The starting design was an antibody Fv modelled against AcpK, a bacterial acyl carrier protein from polyketide biosynthesis. Every structure and outcome here reflects a computed view of the interface, and none was measured in a lab.

Target: MKREEILPLIHEAIVEVLPELDGHDFQETDSLDALGANSMDRAEIVMIVLEAMNLEIPLVDTFGPQNLGELARHLADKTAVAR

Starting design: VH: EVQLVQSGAEVKKPGESLKISCKGSGYTSKYILIGWVRQMPGKGLEWMGIIEIQDSLTRYSPSFQGQVTISADKSISTAYLQWSSLKASDTAMYYCARYEVKLAALAFWGQGTLVTVSS VL: DIVMTQSPDSLAVSLGERATINCKSSQSLKLRLNGKNRLAWYQQKPGQPPKLLIYWASTRASGVPDRFSGSGSGTDFTLTISSLQAEDVAVYYCQQGRFLPYTFGQGTKVEIK

Here is the predicted structure of the unmutated complex.
């Protein structure tokens, strides 16, 4: 999957876990921490995205990205390696 | 294989402090979520809260916020449940369990710690 | 908080017969993005800690016998024991894993009739 396809999945997963952000104008530079997600919220959000991508990697392999754009890039790279 | 071993049963008086432990082994990842569950005598399961071992970030059920402290020592893979001043109503079995985000469920359970608070 | 309501509170079933436990949540447990229901079932035998039976509403945990099955979606879920065995005498709990705090149902005691 391409980064541009993954970003909307991330946005939807954020709203699934933090429904108060429904209708929020997400920026690629937003961080999950700044949006109010704690470490458990982040784990839930990322797992929902991985399931939607049908991507089977350990959750710890998703750590590192500091913002939504970096997260989308990181996950896109993981699909390219898996192919 | 994940194993959770809890500290032994406790008999306490009202007003005393207590810290019980949940030690994990068999972890292959440093991302570990441990939940605490209370079961009062003859009653059902109550979700108390959860902690991530590595960063000690916690979330409490509103019913337990301010009533207990959940903490961790990552160097020994141990989570704790703590009271500063026990009440008779704290008499219960306390379980720790590993929450698996992948399953959205408490997949591995400790053996339980019975806490009895009586005068 | 999401209220989880089980029915019945207790159930007596003859050996080899079907046991059916219902669980209802006050809000949908189905994630829109992946269609999965964040609902788990646990078995607690007398004197033992709870044991995970079912996750994602219908997926059987490792080592759980085929006679246990989970079904349902959204707000209404069912645990079915197709042919009750003596070792199935326990209290069964549902739990939602969608919204913190992850609340449990009140439990259903299953006994041999």
């Amino acid at each position: 999957m391409k980064r541009e396809e993954i970003l909307p999945l991330i946005h939807e997963a954020i709203v699934e876990v933090l429904p108060e952000l429904d209708g929020h104008d997400f920026q690629e530079t937003d961080s999950l921490d700044a949006l109010g997600a704690n470490s458990m919220d982040r784990a839930e959000i990322v797992m929902i995205v991985l399931e939607a991508m049908n991507l089977e990697i350990p959750l710890v392999d998703t750590f590192g990205p500091q913002n939504l754009g970096e997260l989308a890039r990181h996950l896109a790279d993981k699909t390219a390696v898996a192919r | 294989e994940v194993q959770l071993v809890q500290s032994g049963a406790e008999v306490k008086k009202p007003g005393e402090s207590l810290k019980i432990s949940c030690k994990g082994s068999g972890y292959t990842s440093k991302y570990i979520l441990i939940g605490w569950v209370r079961q009062m005598p003859g009653k059902g399961l109550e979700w108390m809260g959860i902690i991530e071992i590595q960063d000690s970030l916690t979330r409490y059920s509103p019913s337990f916020q301010g009533q207990v402290t959940i903490s961790a020592d990552k160097s020994i893979s141990t989570a704790y449940l703590q009271w500063s001043s026990l009440k008779a109503s704290d008499t219960a079995m306390y379980y720790c369990a590993r929450y698996e985000v992948k399953l959205a469920a408490l997949a591995f359970w400790g053996q339980g710690t019975l806490v009895t608070v009586s005068s | 908080d999401i209220v989880m309501t089980q029915s019945p509170d207790s159930l007596a079933v003859s050996l080899g017969e079907r046991a059916t436990i219902n669980c209802k949540s006050s809000q949908s447990l189905k994630l829109r993005l992946n269609g999965k229901n964040r609902l788990a079932w646990y078995q607690q035998k007398p004197g033992q800690p709870p044991k995970l039976l079912i996750y994602w509403a219908s997926t059987r945990a490792s080592g759980v016998p085929d006679r246990f099955s989970g079904s349902g979606s959204g707000t209404d879920f069912t645990l079915t024991i197709s042919s009750l065995q003596a070792e199935d005498v326990a209290v069964y709990y549902c739990q939602q894993g969608r919204f913190l705090p992850y609340t449990f149902g009140q439990g259903t005691k299953v006994e041999i009739k």

H: and L: mark the binder's heavy and light chains, and residues without a prefix belong to the target. Numbering is sequential along each chain.

The Fv sat across a largely helical, acidic face. Its heavy chain surrounded S39 and M40 and reached A43, M47, L59 and F63. Light-chain CDR1 laid leucines against I48 and its neighbours, while arginines and a lysine formed salt bridges with E12, E16, D41, E44 and E51. Each trial changed the working design, meaning the best one so far.

What H:Y31->R/L:L33->D/L:L100->M did in trial 1, basically, was reduce predicted binding. In CDR-H1, H:Y31 had hydrogen-bonded to the S39 backbone and rested against A43, L59 and F63. L:L33 had nestled among E12, A13, I48 and A52, whereas L:L100 only grazed M40. The variant could not be placed reliably, but putting charges on two mostly nonpolar patches was a plausible cost.

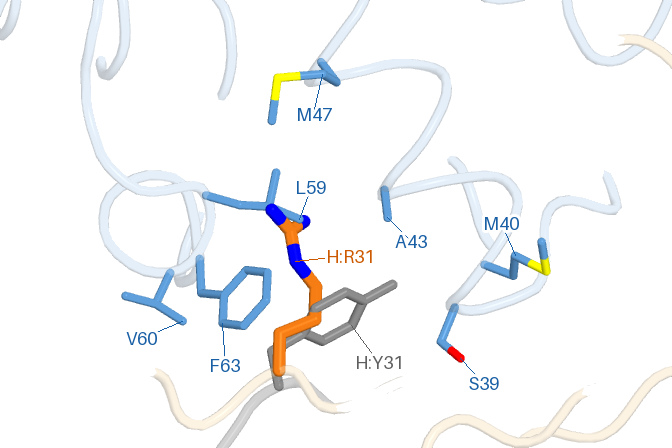
H:Y31->R near S39, A43, L59 and F63, with the variant laid onto the earlier pose; close-ups show old side chains in gray, new ones in orange and target residues in blue. Each close-up shows one of several predicted models, with close polar atoms joined by dashes; the description keeps to bonds found in a majority of the models.

Trial 2, H:Y31->E/H:R59->Y/L:L33->F, was classed as lowering predicted affinity. Tyrosine could not reproduce the salt bridge from H:R59 in CDR-H2 to D41, glutamate brought charge toward L59 and F63, and phenylalanine may have been too bulky beside I48. With no dependable pose, these remained guesses.

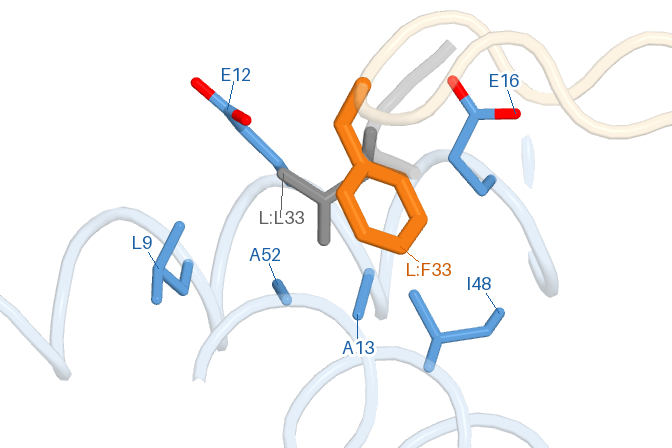
L:L33->F among E12, A13, E16, I48 and A52.

Consider H:D55->E/H:R59->W/L:Y102->P, trial 3. Predicted affinity fell relative to the working design. H:D55 had hydrogen-bonded to S39, H:R59 had paired with D41, and L:Y102 in CDR-L3 had touched M40 and hydrogen-bonded to E44. The new binding mode was uncertain, though the changes lengthened the first side chain, removed the second's charge and took away the third's aromatic ring and hydroxyl.

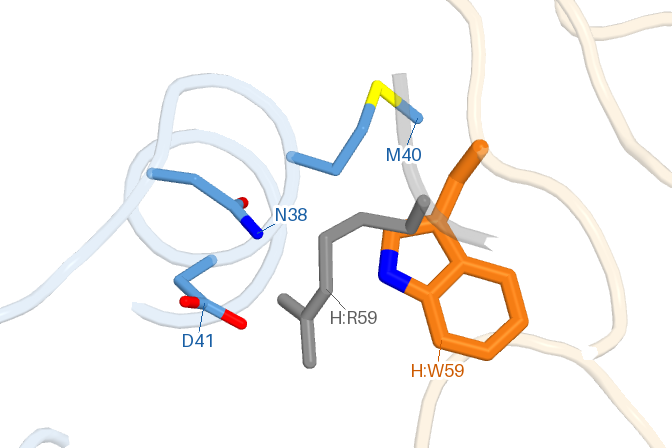
H:R59->W beside N38, M40 and D41.

After L:L31->D/L:K36->M in trial 4, computed affinity was lower. L:L31 had lain against E16 and I48, and L:K36 had formed a salt bridge with E51. No clear pose emerged. Adding an acid and removing a base presumably suited this glutamate-rich surface poorly.

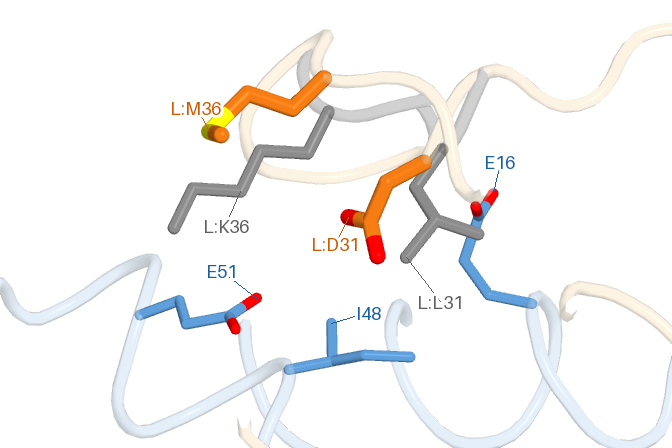
L:L31->D/L:K36->M near E16, I48 and E51, with the variant laid onto the earlier pose.

When trial 5 introduced H:L33->R/L:L31->G, predicted binding declined. Both leucines had supplied nonpolar contact, H:L33 to M40 and L:L31 to E16 and I48. The complex was too uncertain to read, but arginine may have put charge against the methionine, and glycine left no side chain to cover I48.

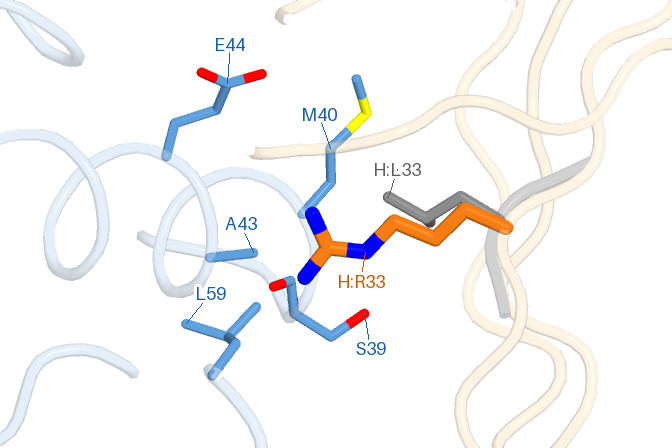
H:L33->R near S39, M40 and A43, with the variant laid onto the earlier pose.

The H:Y99->E/L:R32->N/L:N34->D variant of trial 6 was expected to bind more weakly than the working design. H:Y99 had hydrogen-bonded to E44, L:R32 had paired with E12, and L:N34 had hydrogen-bonded to E51. All three changes made the binder more negative next to target acids, so repulsion was a reasonable suspect, although no trustworthy pose confirmed it.

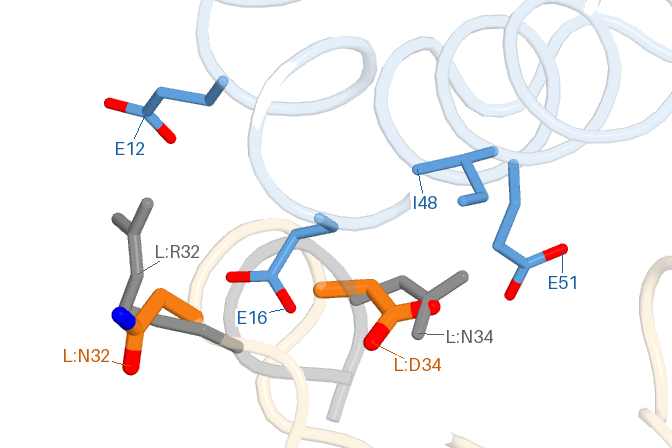
L:R32->N/L:N34->D near E12, E16, I48 and E51.

In trial 7, H:E52->L/H:V101->R left predicted binding about as it was. The pose, however, shifted. H:V101 in CDR-H3 had touched A43, E44 and M47, while the arginine reached V17 and formed salt bridges with D41 and E44. H:E52 had skimmed S39, and its replacement met M47. New salt bridges in a different arrangement brought no net gain, so the starting design stayed.

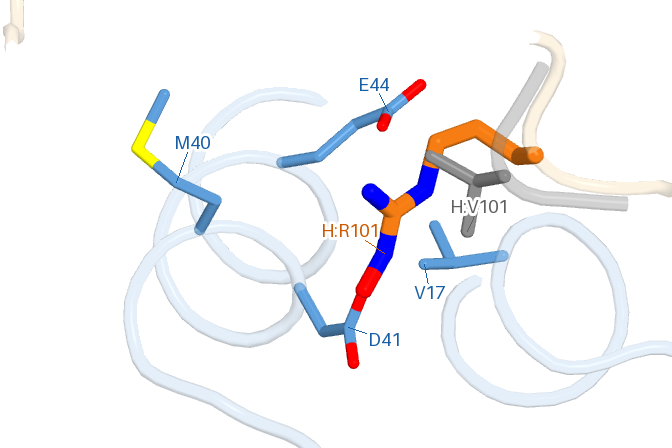
H:V101->R among V17, M40, D41 and E44, with the old binder laid onto the new pose.

Trial 8, H:L57->V/L:R38->K, counted as a large gain in predicted affinity and became the working design. In CDR-H2, the shorter valine kept N38 and exchanged contact with S39 for M40. The lysine preserved the salt bridge to E44. Elsewhere, L:L33 gained a backbone hydrogen bond to E16 but lost A13, and H:Y99 lost its bond to E44. Smaller side chains may have let the Fv settle better, though the contacts hardly explained so large a gain.

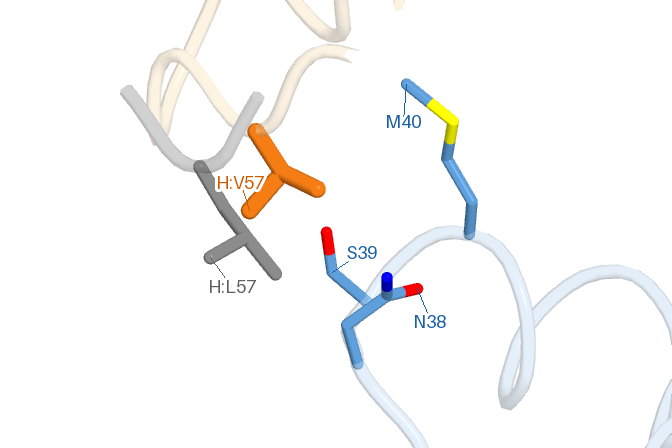
H:L57->V beside N38, S39 and M40.

Trial 9 brought H:I51->H/L:L31->P, and predicted affinity dropped far below that of the working design. H:I51 had only brushed M40, while L:L31 had covered E16 and I48. The variant found no convincing placement. Proline may have distorted CDR-L1, or histidine may have disturbed the base of CDR-H2.

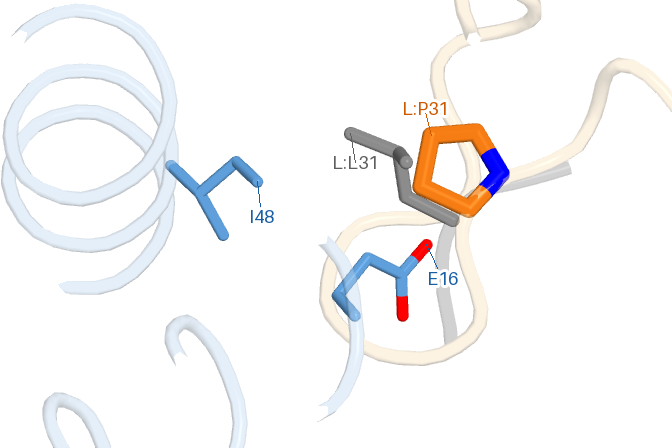
L:L31->P beside E16 and I48.

After H:V101->F/L:N34->L/L:K36->R in trial 10, modelled affinity was higher, and all three changes were kept. Phenylalanine offered more surface to the same A43, E44 and M47. L:N34 had by then only a faint contact with E51, whereas leucine lay against I48, E51 and A52. Arginine maintained the E51 salt bridge. In CDR-L3, L:R98 also gained a hydrogen bond to the E16 backbone and L:F99 reached P19. Fuller nonpolar coverage probably helped, though no change was tested alone.

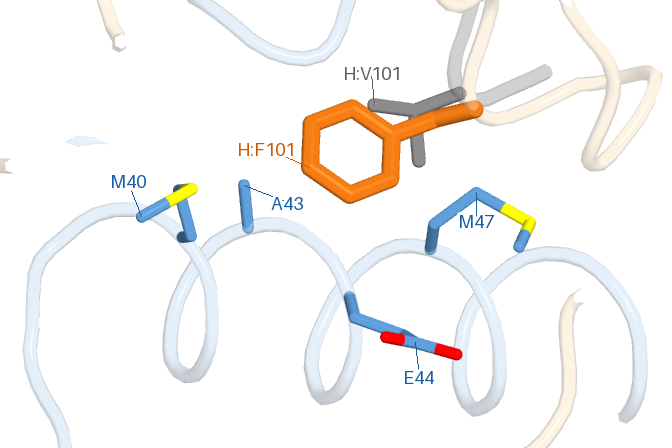
H:V101->F against M40, A43, E44 and M47.

When H:D55->T/L:L34->K/L:R36->L went in for trial 11, predicted binding declined steeply. The Fv took a different pose. H:T55 touched M47 instead of bonding to S39, L:K34 left the I48 patch for E20 and L21, and L:L36 lay by E20, with the E51 salt bridge gone. Reversing the greasy and charged positions in CDR-L1 may have spoiled its match to the helix beneath.

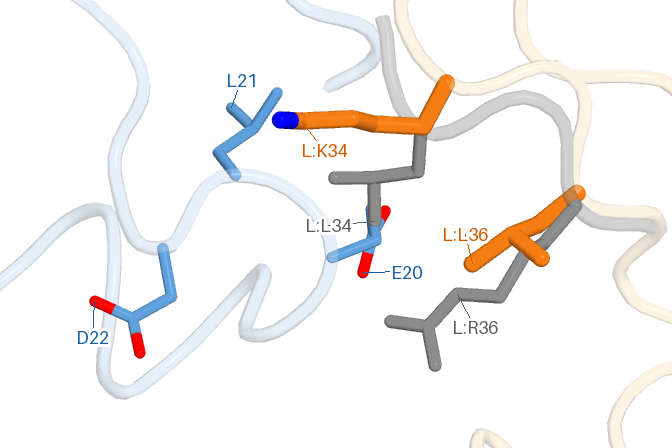
L:L34->K/L:R36->L near E20, L21 and D22, with the old binder laid onto the new pose.

The H:Y31->V/H:E52->H/L:F99->R variant of trial 12 was predicted to bind more strongly, and it took over as the working design. H:Y31 had been reduced to touching L59, which valine also managed. Where H:E52 had just grazed M40, histidine rested on it and hydrogen-bonded to S39. L:R99 kept the P19 contact and added hydrogen bonds to the backbone of E16 and V17. These bonds, and a more positive charge facing an acidic target, could each have contributed.

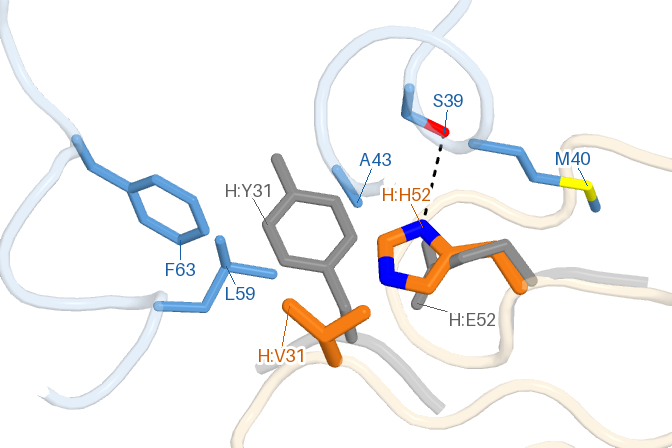
H:Y31->V/H:E52->H near S39, M40, L59 and F63.

What H:D55->R/H:F101->V did in trial 13 was sharply reduce predicted binding. Arginine still touched S39 but lost the aspartate's hydrogen bond, and H:H52 lost its own bond to that serine. Valine kept A43 and M47 and reached L59, but gave up M40 and E44. L:L33 also lost its backbone bond to E16, and a few new contacts elsewhere did not compensate. Since valine had served in earlier working designs, the disruption around S39 was a strong suspect, though not an isolated one.

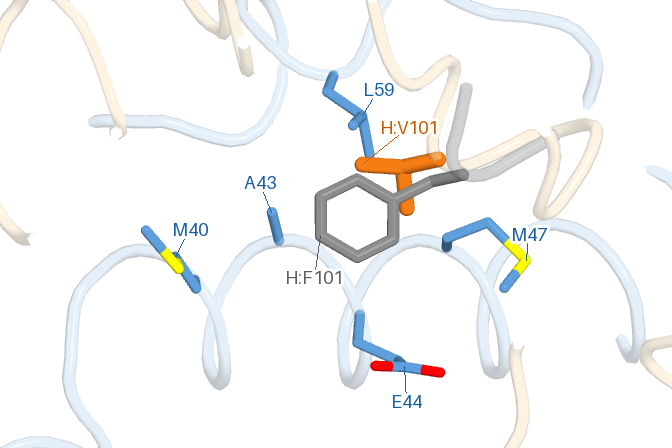
H:F101->V near M40, A43, E44, M47 and L59.

Trial 14, H:D55->Y/L:R36->I/L:R99->K, fell in the strongly affinity-reducing class of predictions. The replaced residues had bonded to S39, E51 and the E16/V17 backbone, respectively. No pose could be trusted. Tyrosine was much bulkier than aspartate, isoleucine could not form a salt bridge, and lysine kept the charge without arginine's broad array of hydrogen-bond donors.

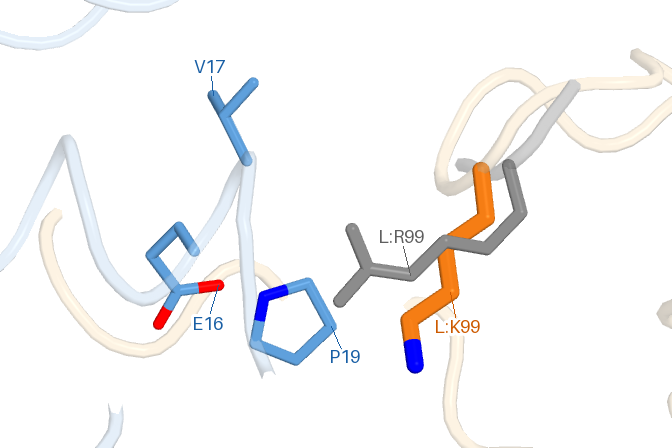
L:R99->K beside E16, V17 and P19.

Take H:I50->T/H:V57->I/L:R36->G, trial 15. Computed affinity was much lower than the working design's. H:I50 and H:V57 had both touched M40, the latter also meeting N38, and L:R36 had paired with E51. The placement was again unresolved. Threonine made the methionine's surroundings more polar, isoleucine restored bulk at position 57, and glycine removed the charge facing E51, any of which might have hurt.

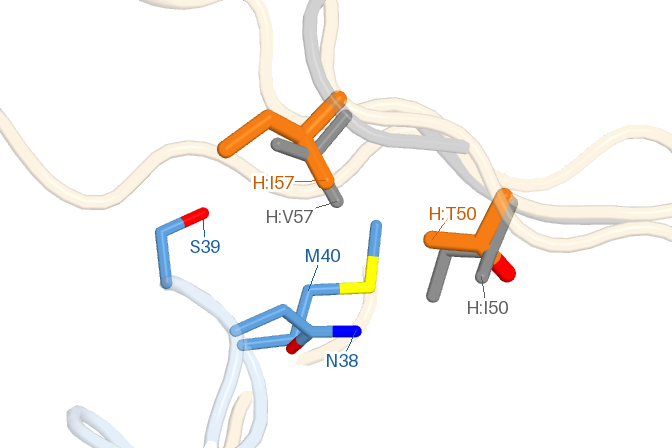
H:V57->I/H:I50->T around N38, S39 and M40, with the variant laid onto the earlier pose.

After L:L33->V/L:L34->T in trial 16, predicted affinity was about the same, and the working design stayed. Valine kept E12 and I48 but lost A13, A52 and the backbone bond to E16. Threonine retained only A52. L:R99 lost its bond to V17, while H:V31 reached F63. The tip of CDR-L1 apparently tolerated smaller uncharged residues despite the thinner contact.

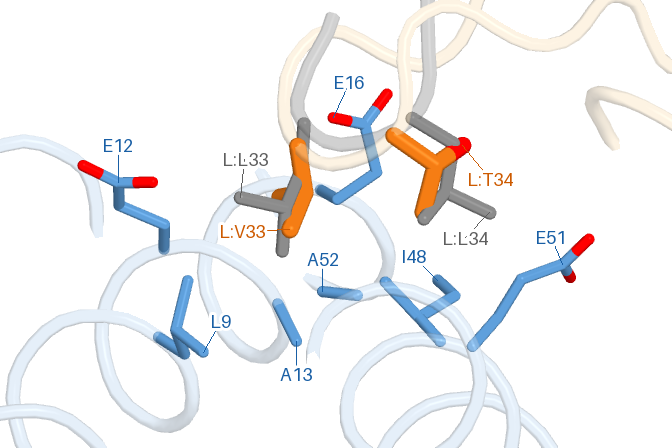
L:L33->V/L:L34->T near E12, A13, I48, E51 and A52.

When trial 17 introduced L:L31->V/L:R98->M, predicted binding held roughly steady, and neither change was kept. Valine touched E16 but no longer I48. Methionine only skimmed E16, giving up arginine's salt bridge and hydrogen bond, and the backbone bonds from L:L33 to E16 and L:R99 to V17 went too. The contacts did not explain why this cost so little, but the L:R98 salt bridge seemed dispensable here.

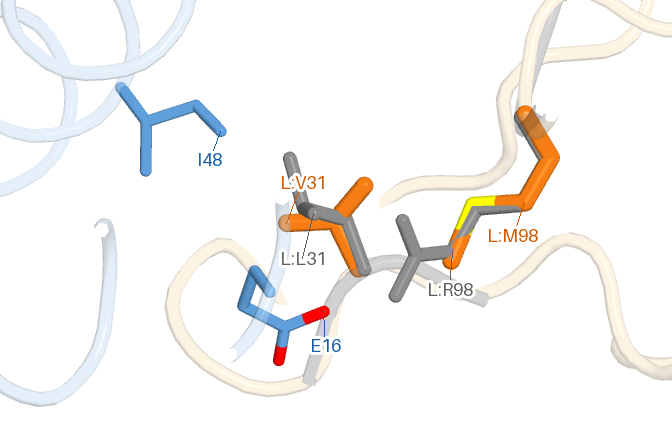
L:L31->V/L:R98->M beside E16 and I48.

The L:G97->T/L:L100->Y variant of trial 18 was expected to bind more strongly than the working design, and replaced it. Neither CDR-L3 position had held a steady target contact, and afterwards only the tyrosine brushed M40. H:R59, however, regained its salt bridge to D41 and touched M40, H:V31 reached F63, and H:V57 let go of M40. The benefit was probably indirect, perhaps through the shape of the loop and its fit against the heavy chain.

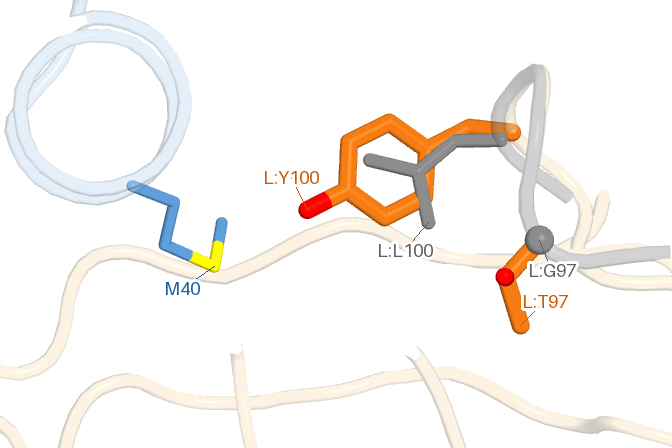
L:L100->Y/L:G97->T near M40.

The best design overall was that of trial 18, which combined the changes from trials 8, 10, 12 and 18. It had a confidently modelled interface and was predicted to bind far better than the start.

Final design: VH: EVQLVQSGAEVKKPGESLKISCKGSGYTSKVILIGWVRQMPGKGLEWMGIIHIQDSVTRYSPSFQGQVTISADKSISTAYLQWSSLKASDTAMYYCARYEFKLAALAFWGQGTLVTVSS VL: DIVMTQSPDSLAVSLGERATINCKSSQSLKLRLLGRNKLAWYQQKPGQPPKLLIYWASTRASGVPDRFSGSGSGTDFTLTISSLQAEDVAVYYCQQTRRYPYTFGQGTKVEIK

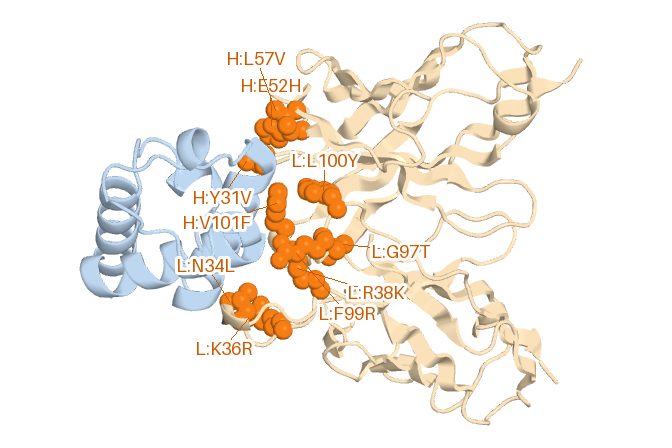
The whole final complex, with the target in pale blue, the binder in pale orange and side chains that differ from the start as orange spheres.

For this target, the predictions favored nonpolar coverage of the exposed hydrophobic residues, with positive charges facing the nearby acids. Because changes always came in groups, the preferences at single positions were inferences.

On the heavy chain, that meant H:L33 and H:I50 against M40, a compact H:V57 by N38, H:F101 over A43 and M47, and an uncharged H:V31 toward L59 and F63. S39 was best served by hydrogen bonds from H:H52 and H:D55, and D41 by H:R59. Every variant that replaced H:D55 or H:R59 fared worse.

On the light chain, the predictions favored leucines at 31, 33 and 34 around I48 and A52, with some tolerance for valine at the first two and threonine at the third. They also favored L:K38 facing E44, L:R99 at the E16/V17 backbone, and a basic residue at L:36 facing E51, where every uncharged replacement came with a predicted loss.

The things to avoid were new acids facing the target's glutamates, charges on the nonpolar patches, glycine or proline at L:31, and disturbing the hydrogen bonds to S39.